# Changing a minibinder against glutamyl-tRNA amidotransferase

The target is a bacterial glutamyl-tRNA amidotransferase, possibly a single domain of it: MNESLKDNVSKQIMAAMKAKDKIRLNALRYLKKLFIENDTAKKQQAEIDIVISYAKKMKDSIAMYPEGSDQRRDIEAEVVVLNEFLPQALTTEEVQTMIDEAKAKLENPNMGSLMKELSGPTKGRFEGRELSKMVQEALK

The starting binder is: QERPSWWDVMWKYLEALLEYKENGGKSSEEEEEELRELERQLRRLEPEATEQMKKFFREMLREILAQ

Backbone model:
């Protein structure tokens, strides 16, 4: 089975230090801090949820920087690093197929039951706002 | 003006130490003084470091010093 994300991140940190890869090192150092803080939190999160949340926060901040700026490029590159720890993204077509299958499977498909059915398989693989939009369209 | 955290200093120290090892332990007075200053900072800031942070630090030290 796979190593924990925490152990994998630690191994990649050493490699990034030796390679002097500042972008990867910056992303991984902060991620490792979040994992360590999570270990002592009163209400712990799954490690993949920490990666999803951090990557989303970084991605959302990109628009706050001028196009072509060094800061924007660095943040974009850090997001790419974080996405390496997430499952492969689903295409819109794949998600539509999953929605169609869930509708056929559920006795009374509605917004709540479809979102409940689809949230696990799409977690970290598809944007949640777009999923909600697609489910709403499927129920018209 | 914010002072660096224990976590921040730890990273600077690990990077400086790795550079020292990559140079075969060959040192300048400047490099040795940098390491000593970072060690002093780590001692001063140690109360803010969690046990998990210190465990991670020890693991990184072992990896760097293992040759």
């Amino acid at each position: 089975m796979n190593e924990s994300l925490k152990d994998n991140v630690s191994k990649q940190i050493m490699a990034a230090m030796k390679a002097k890869d500042k972008i990867r090192l910056n992303a991984l150092r902060y991620l490792k801090k979040l994992f360590i803080e999570n270990d002592t939190a009163k209400k712990q999160q799954a490690e993949i949820d920490i990666v999803i949340s951090y990557a989303k926060k970084m991605k959302d901040s990109i628009a706050m920087y001028p196009e072509g700026s060094d800061q924007r490029r660095d943040i974009e590159a850090e997001v790419v690093v974080l996405n390496e720890f997430l499952p492969q993204a689903l295409t819109t077509e794949e998600v539509q197929t999953m929605i169609d299958e869930a509708k056929a499977k559920l006795e009374n498909p509605n917004m709540g039951s479809l979102m409940k059915e689809l949230s696990g398989p799409t977690k970290g693989r598809f944007e949640g706002r777009e999923l909600s939009k697609m489910v709403q369209e499927a129920l018209k | 003006q914010e002072r660096p955290s224990w976590w921040d200093v730890m990273w600077k120290y690990l990077e400086a130490l790795l550079e020292y090892k990559e140079n075969g332990g060959k040192s300048s007075e400047e490099e040795e003084e940098e390491l000593r200053e970072l060690e002093r900072q780590l001692r001063r800031l140690e109360p803010e470091a969690t046990e998990q942070m210190k465990k991670f630090f020890r693991e990184m030290l072992r990896e760097i010093l293992a040759q």

All structures and changes in binding described here are computed, and none has been measured.

## Round 1: E15R

The predicted effect of E15R is a decrease in binding relative to the parent, the best design so far. E15, on the binder's first helix, lies against target M17 and forms a salt bridge with target R29. Arginine puts a positive charge beside R29 instead, probably turning attraction into repulsion.

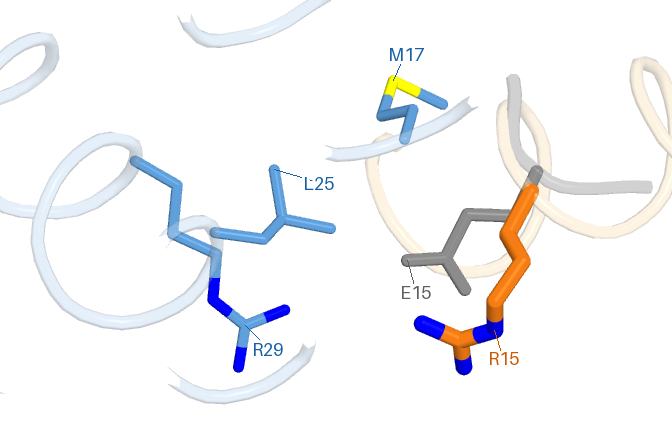
E15R near target M17, L25 and R29, with the old side chain gray, the new one orange and target residues blue. Here and below, any dashes link polar atoms that lie close in one sampled model; the text counts only contacts that most of the models share.

## Round 2: I64V

With I64V, the binder is predicted to hold the target about as strongly as before. On the third helix, the smaller valine still rests on target M14, and binder Q67 picks up target K18. Isoleucine's extra carbon appears dispensable, but the parent stays.

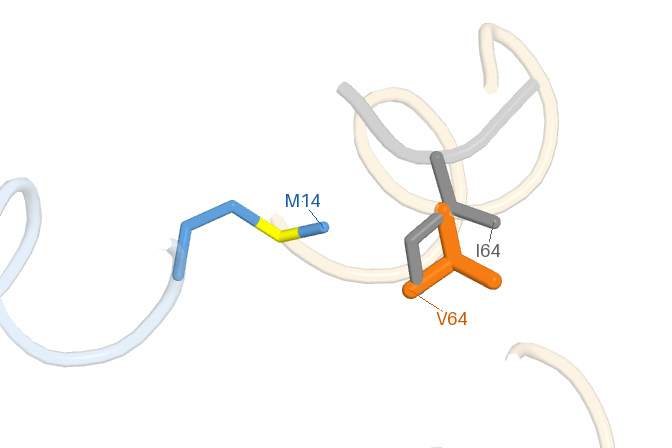
I64V beside target M14.

## Round 3: W7Q/E22W/I64F

W7Q/E22W/I64F seems to hurt predicted binding badly. In the parent, W7 covers target K33 and I36, E22 pairs with target K20, and I64 touches target M14. The variant cannot be placed reliably on the target, so we cannot read new contacts or blame any one change.

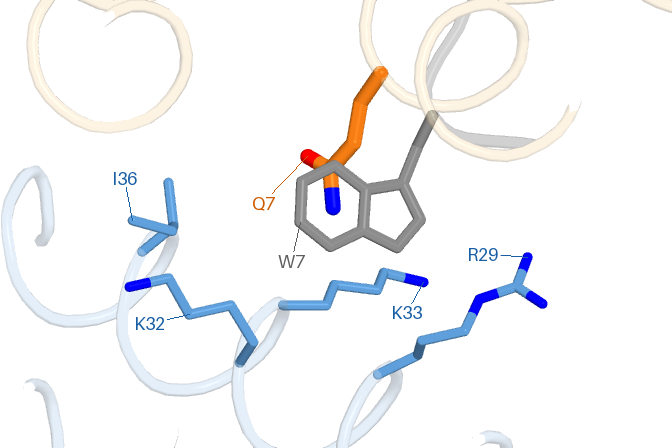
W7Q with target R29, K32, K33 and I36.

## Round 4: W11Y/L18E/E19Y

For W11Y/L18E/E19Y, we'd expect weaker binding than the parent's. Y11 keeps target M17 and R29 but trades I13 for L25. Binder E18 retains target K18 and lets go of M17, while Y19 gives up the salt bridge to K20. Binder E15 also loses its bridge to R29. Gains elsewhere, including a hydrogen bond from W7 to the R29 backbone, apparently fail to compensate.

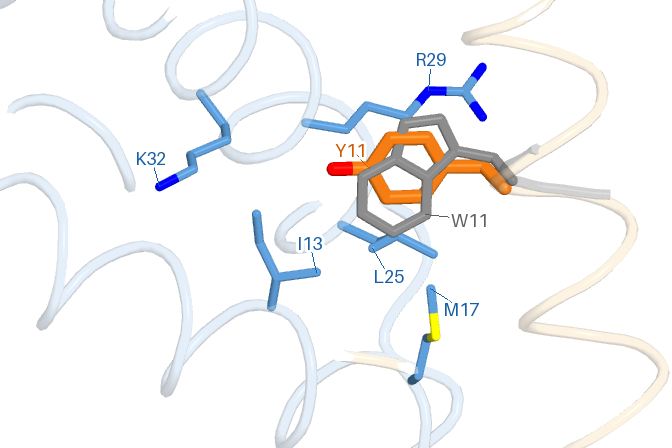
W11Y among target I13, M17, L25, R29 and K32.

## Round 5: E15R/L18A/E22N

The computed effect of E15R/L18A/E22N is a large decrease in binding, with no trustworthy binding arrangement. E15R is already unfavorable alone. Shortening the leucine that covers target M17 and K18, and removing the acid paired with K20, plausibly deepens the loss.

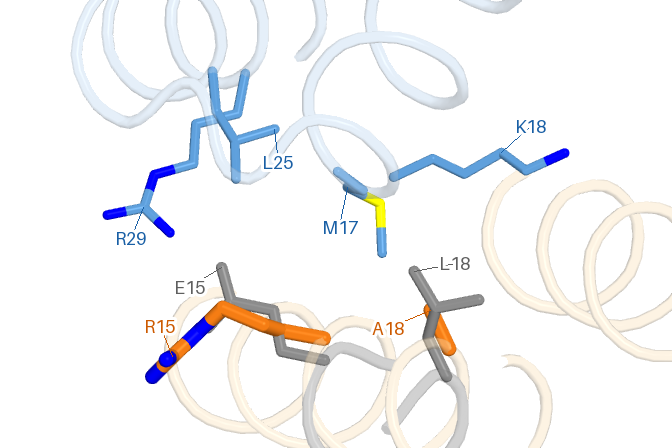
E15R and L18A near target M17, K18, L25 and R29.

## Round 6: L14N/L18S/F56L

Given L14N/L18S/F56L, the binder is predicted to bind less strongly. Binder L14 only grazes target M17, whereas L18 sits against M17 and K18; neither polar replacement holds a contact. L56 merely brushes the area around target K32, where phenylalanine rests. The binder shifts, E15 swaps target R29 for K22, and I64 leaves target M14. Reduced hydrophobic contact is a likely cause.

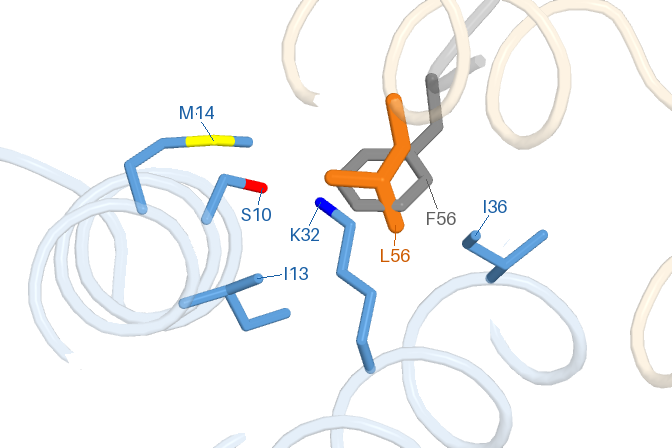
F56L with target S10, I13, M14, K32 and I36.

## Round 7: W11Q

W11Q seems to do little to predicted binding, and the parent stays. Tryptophan spans target I13, M17 and R29, while glutamine reaches only R29. Binder L14 now settles on M17 and F56 on I13, so neighbors may be covering the surface the ring vacates.

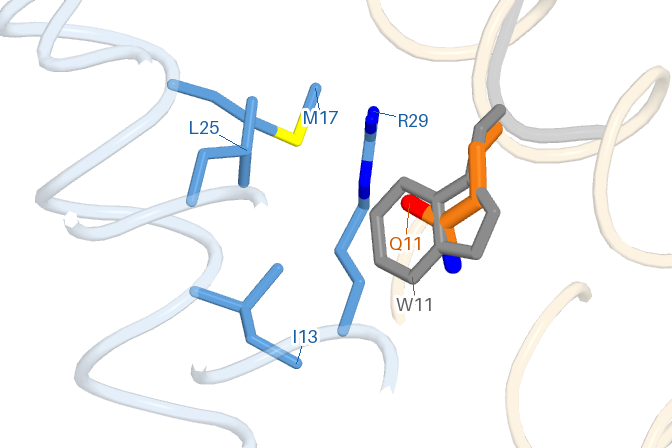
W11Q near target I13, M17, L25 and R29.

## Round 8: I64Y

For I64Y, we'd expect binding to be weaker than the parent's. Tyrosine hardly reaches target M14, and binder L18 loses target K18. Since valine is tolerated here and phenylalanine appears in a poor variant, a bulky ring may fit this site badly.

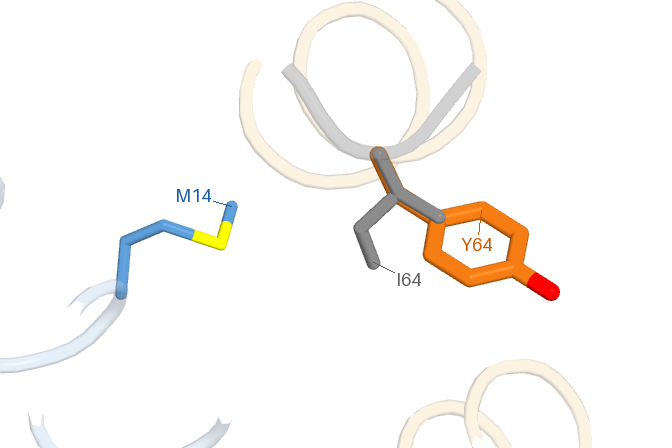
I64Y beside target M14.

## Round 9: L14M

The predicted change for L14M is essentially none. Like leucine, the binder's new methionine only skims target M17, so one hydrophobic side chain seems to serve as well as the other. The parent is retained.

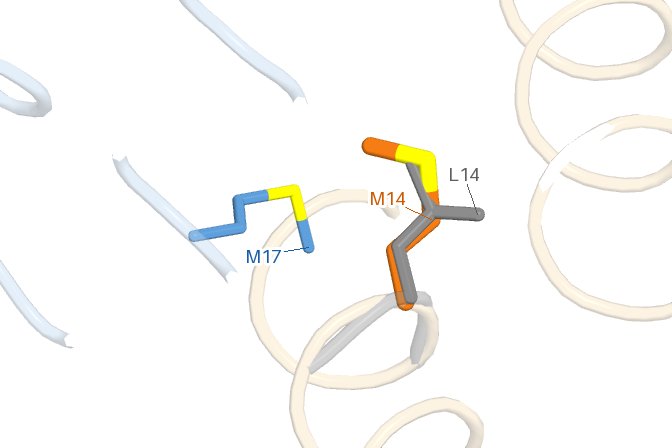
L14M beside target M17.

## Round 10: L18R/F56L/E63Q

Edited by L18R/F56L/E63Q, the binder is predicted to bind far less strongly, and its placement becomes uncertain. The original residues touch target M17 and K18, K32, and M14, respectively. Arginine near target K18 could be repelled, and F56L again removes a ring, but neither effect is isolated.

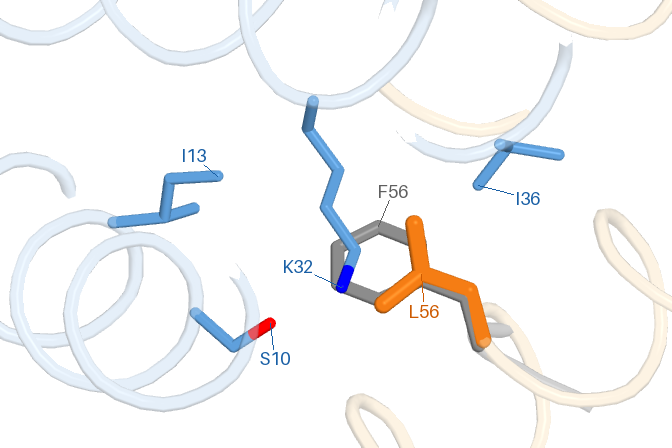
F56L, with the variant overlaid on the parent's pose, near target S10, I13, K32 and I36.

## Round 11: M53W/F56W/I64D

M53W/F56W/I64D seems to leave predicted binding about level. W53 extends from target I36 to K32 and K33. W56 keeps K32, adds I13 and hydrogen-bonds to S10, while D64 trades target M14 for a salt bridge with K18. However, binder W7 loses I36, M60 loses M14, and E15 loses its bridge to R29. Gains and losses may cancel, and nothing is carried forward.

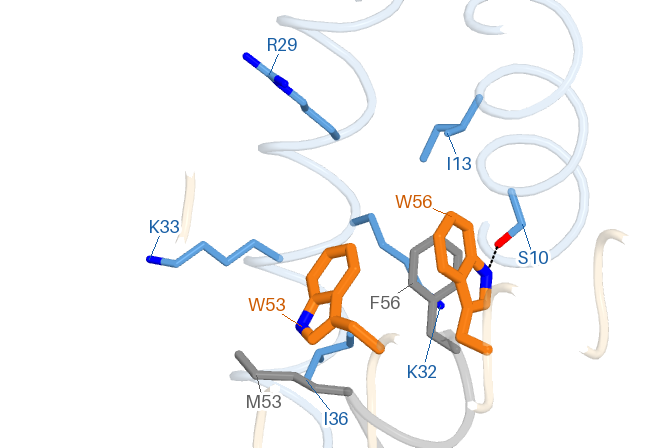
F56W and M53W with target S10, I13, R29, K32, K33 and I36.

## Round 12: E19L

For E19L, we'd expect binding on par with that of the parent, which stays. The salt bridge to target K20 disappears and leucine finds no lasting partner. That bridge may be worth little, perhaps because binder E22 also pairs with K20.

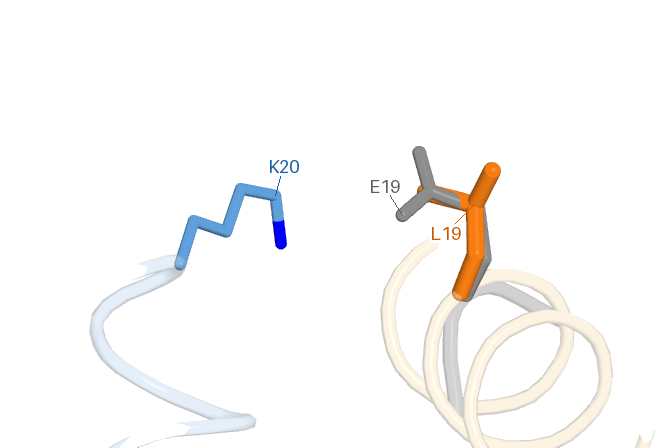
E19L near target K20.

## Round 13: W11Q/K55R/F56Y

The predicted effect of W11Q/K55R/F56Y is an increase in binding, making this the new parent. Q11 gives up tryptophan's contacts with target I13 and M17 but hydrogen-bonds to R29. Y56 keeps target K32 and adds I36, and binder E15 now also lies against L25 and R29. Position 55 has no steady target contact before or after. W11Q alone is neutral, so the gain presumably needs at least one of the other changes.

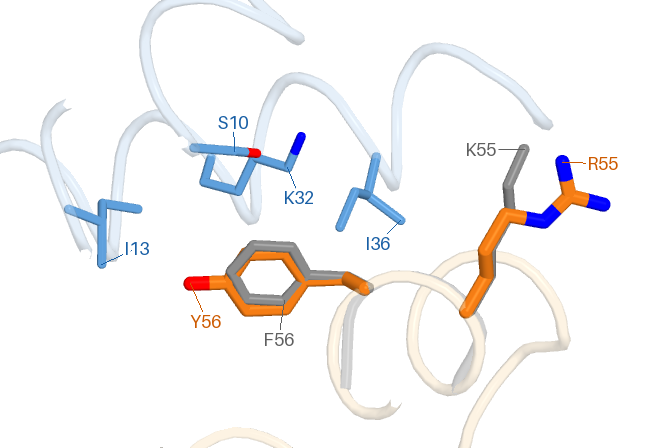
F56Y and K55R near target S10, I13, K32 and I36.

## Round 14: M60R/E63D/Q67W

With M60R/E63D/Q67W, the binder is predicted to bind much more weakly and has no dependable pose. In the parent, M60 covers target I13 and M14, E63 leans on M14, and Q67, at the chain's end, grazes M14 and K18. Placing a charge on that hydrophobic patch is a plausible culprit, though M60R is not tested alone.

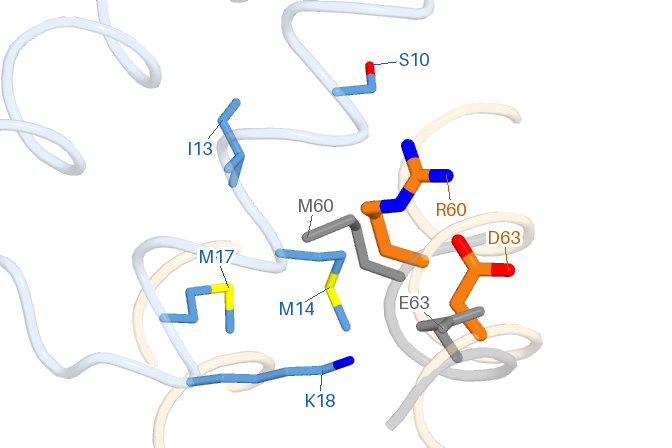
M60R and E63D with target S10, I13, M14, M17 and K18.

## Round 15: Y56D

Y56D seems to hurt greatly in the prediction, leaving no credible placement. Tyrosine lies against target K32 and I36, and aspartate is short and charged. Although an acid might seem to suit a lysine, this site probably needs a broad ring against the lysine's carbon chain and the neighboring isoleucine.

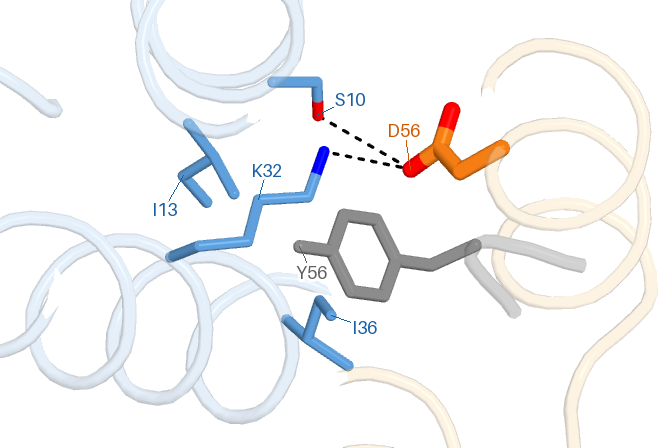
Y56D near target S10, I13, K32 and I36.

## Round 16: L14I/E15Y/E63D

For L14I/E15Y/E63D, we'd expect weaker binding than the parent's. I14 preserves the contact with target M17. Y15 keeps M17 and L25 but loses R29, salt bridge included. The shorter D63 scarcely reaches target M14, and binder M60 loses I13. Both the missing charge pair and the looser packing could contribute.

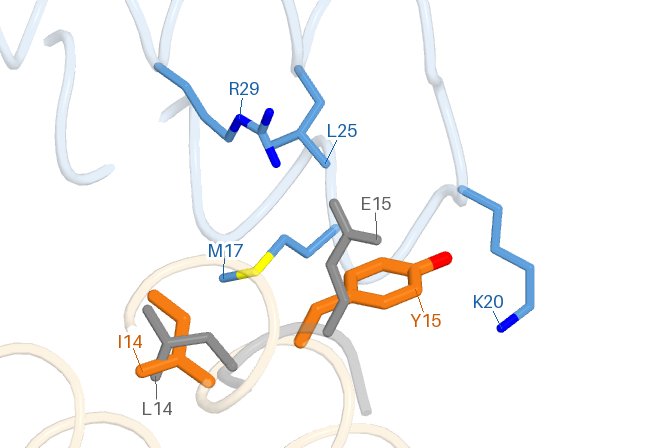
E15Y and L14I with target M17, K20, L25 and R29.

## Round 17: W7D

The computed change in binding for W7D is negligible, so the parent stays. W7 lies across target K32, K33 and I36, whereas aspartate holds no contact. The binder shifts, loosening Q11 and E15 around target R29, while R55 meets I36 and forms a salt bridge with D39. These new contacts may offset the missing ring.

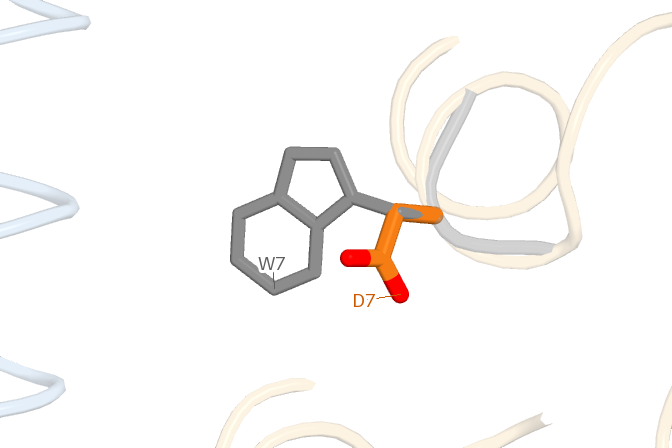
W7D, with the old binder overlaid on the new pose and no target residue near enough to draw.

## Round 18: Q52V

Edited by Q52V, the binder is predicted to bind more strongly, and the change is kept. On the third helix, glutamine touches target T40, while valine sits against I36 and E37. A compact hydrophobic group probably suits I36 well. The first helix adjusts too: W7 leaves I36 and hydrogen-bonds to target R29, D8 forms a salt bridge with R29, and Q11 loses its backbone hydrogen bond there.

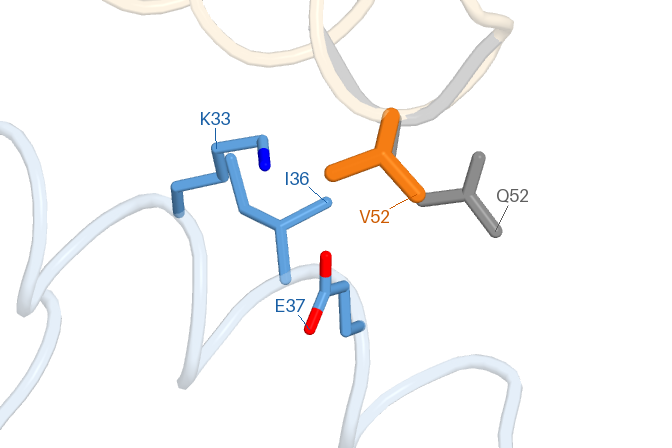
Q52V, with the old binder overlaid on the new pose, beside target K33, I36 and E37.

## The resulting design

The best design carries W11Q/Q52V/K55R/F56Y. It is predicted to bind far better than the start, with a confidently modelled interface.

Its sequence is: QERPSWWDVMQKYLEALLEYKENGGKSSEEEEEELRELERQLRRLEPEATEVMKRYFREMLREILAQ

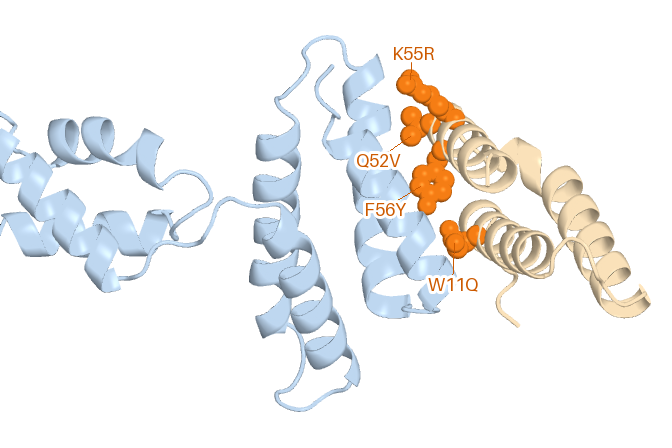
The final complex, with the target pale blue, the binder pale orange and side chains that differ from the start as orange spheres.

## What the target wants

The predictions favor hydrophobic cover for target I13, M14, M17 and I36. On the binder's third helix, that means a ring at 56, as in Y56 against target I13, R29, K32 and I36, together with valine at 52, methionine at 60 and a compact aliphatic residue at 64. On the first helix, L18 covers target M17 and K18. Every variant replacing L18 or M60 fares worse, though always alongside other changes.

Around this core, the predictions favor acidic and polar partners for the target's basic residues. Binder W7, D8 and Q11 surround target R29, while E15 ends up touching only M17. Binder E59 pairs with target K6 and K32, and R55 with target D39, although it also lies near the like-charged K6. The tryptophans at 7 and 11 and the acid at 19 each appear replaceable.

The clearest things to avoid, according to the predictions, are arginine at 15 near target R29, aspartate in place of the ring at 56, and tyrosine at 64.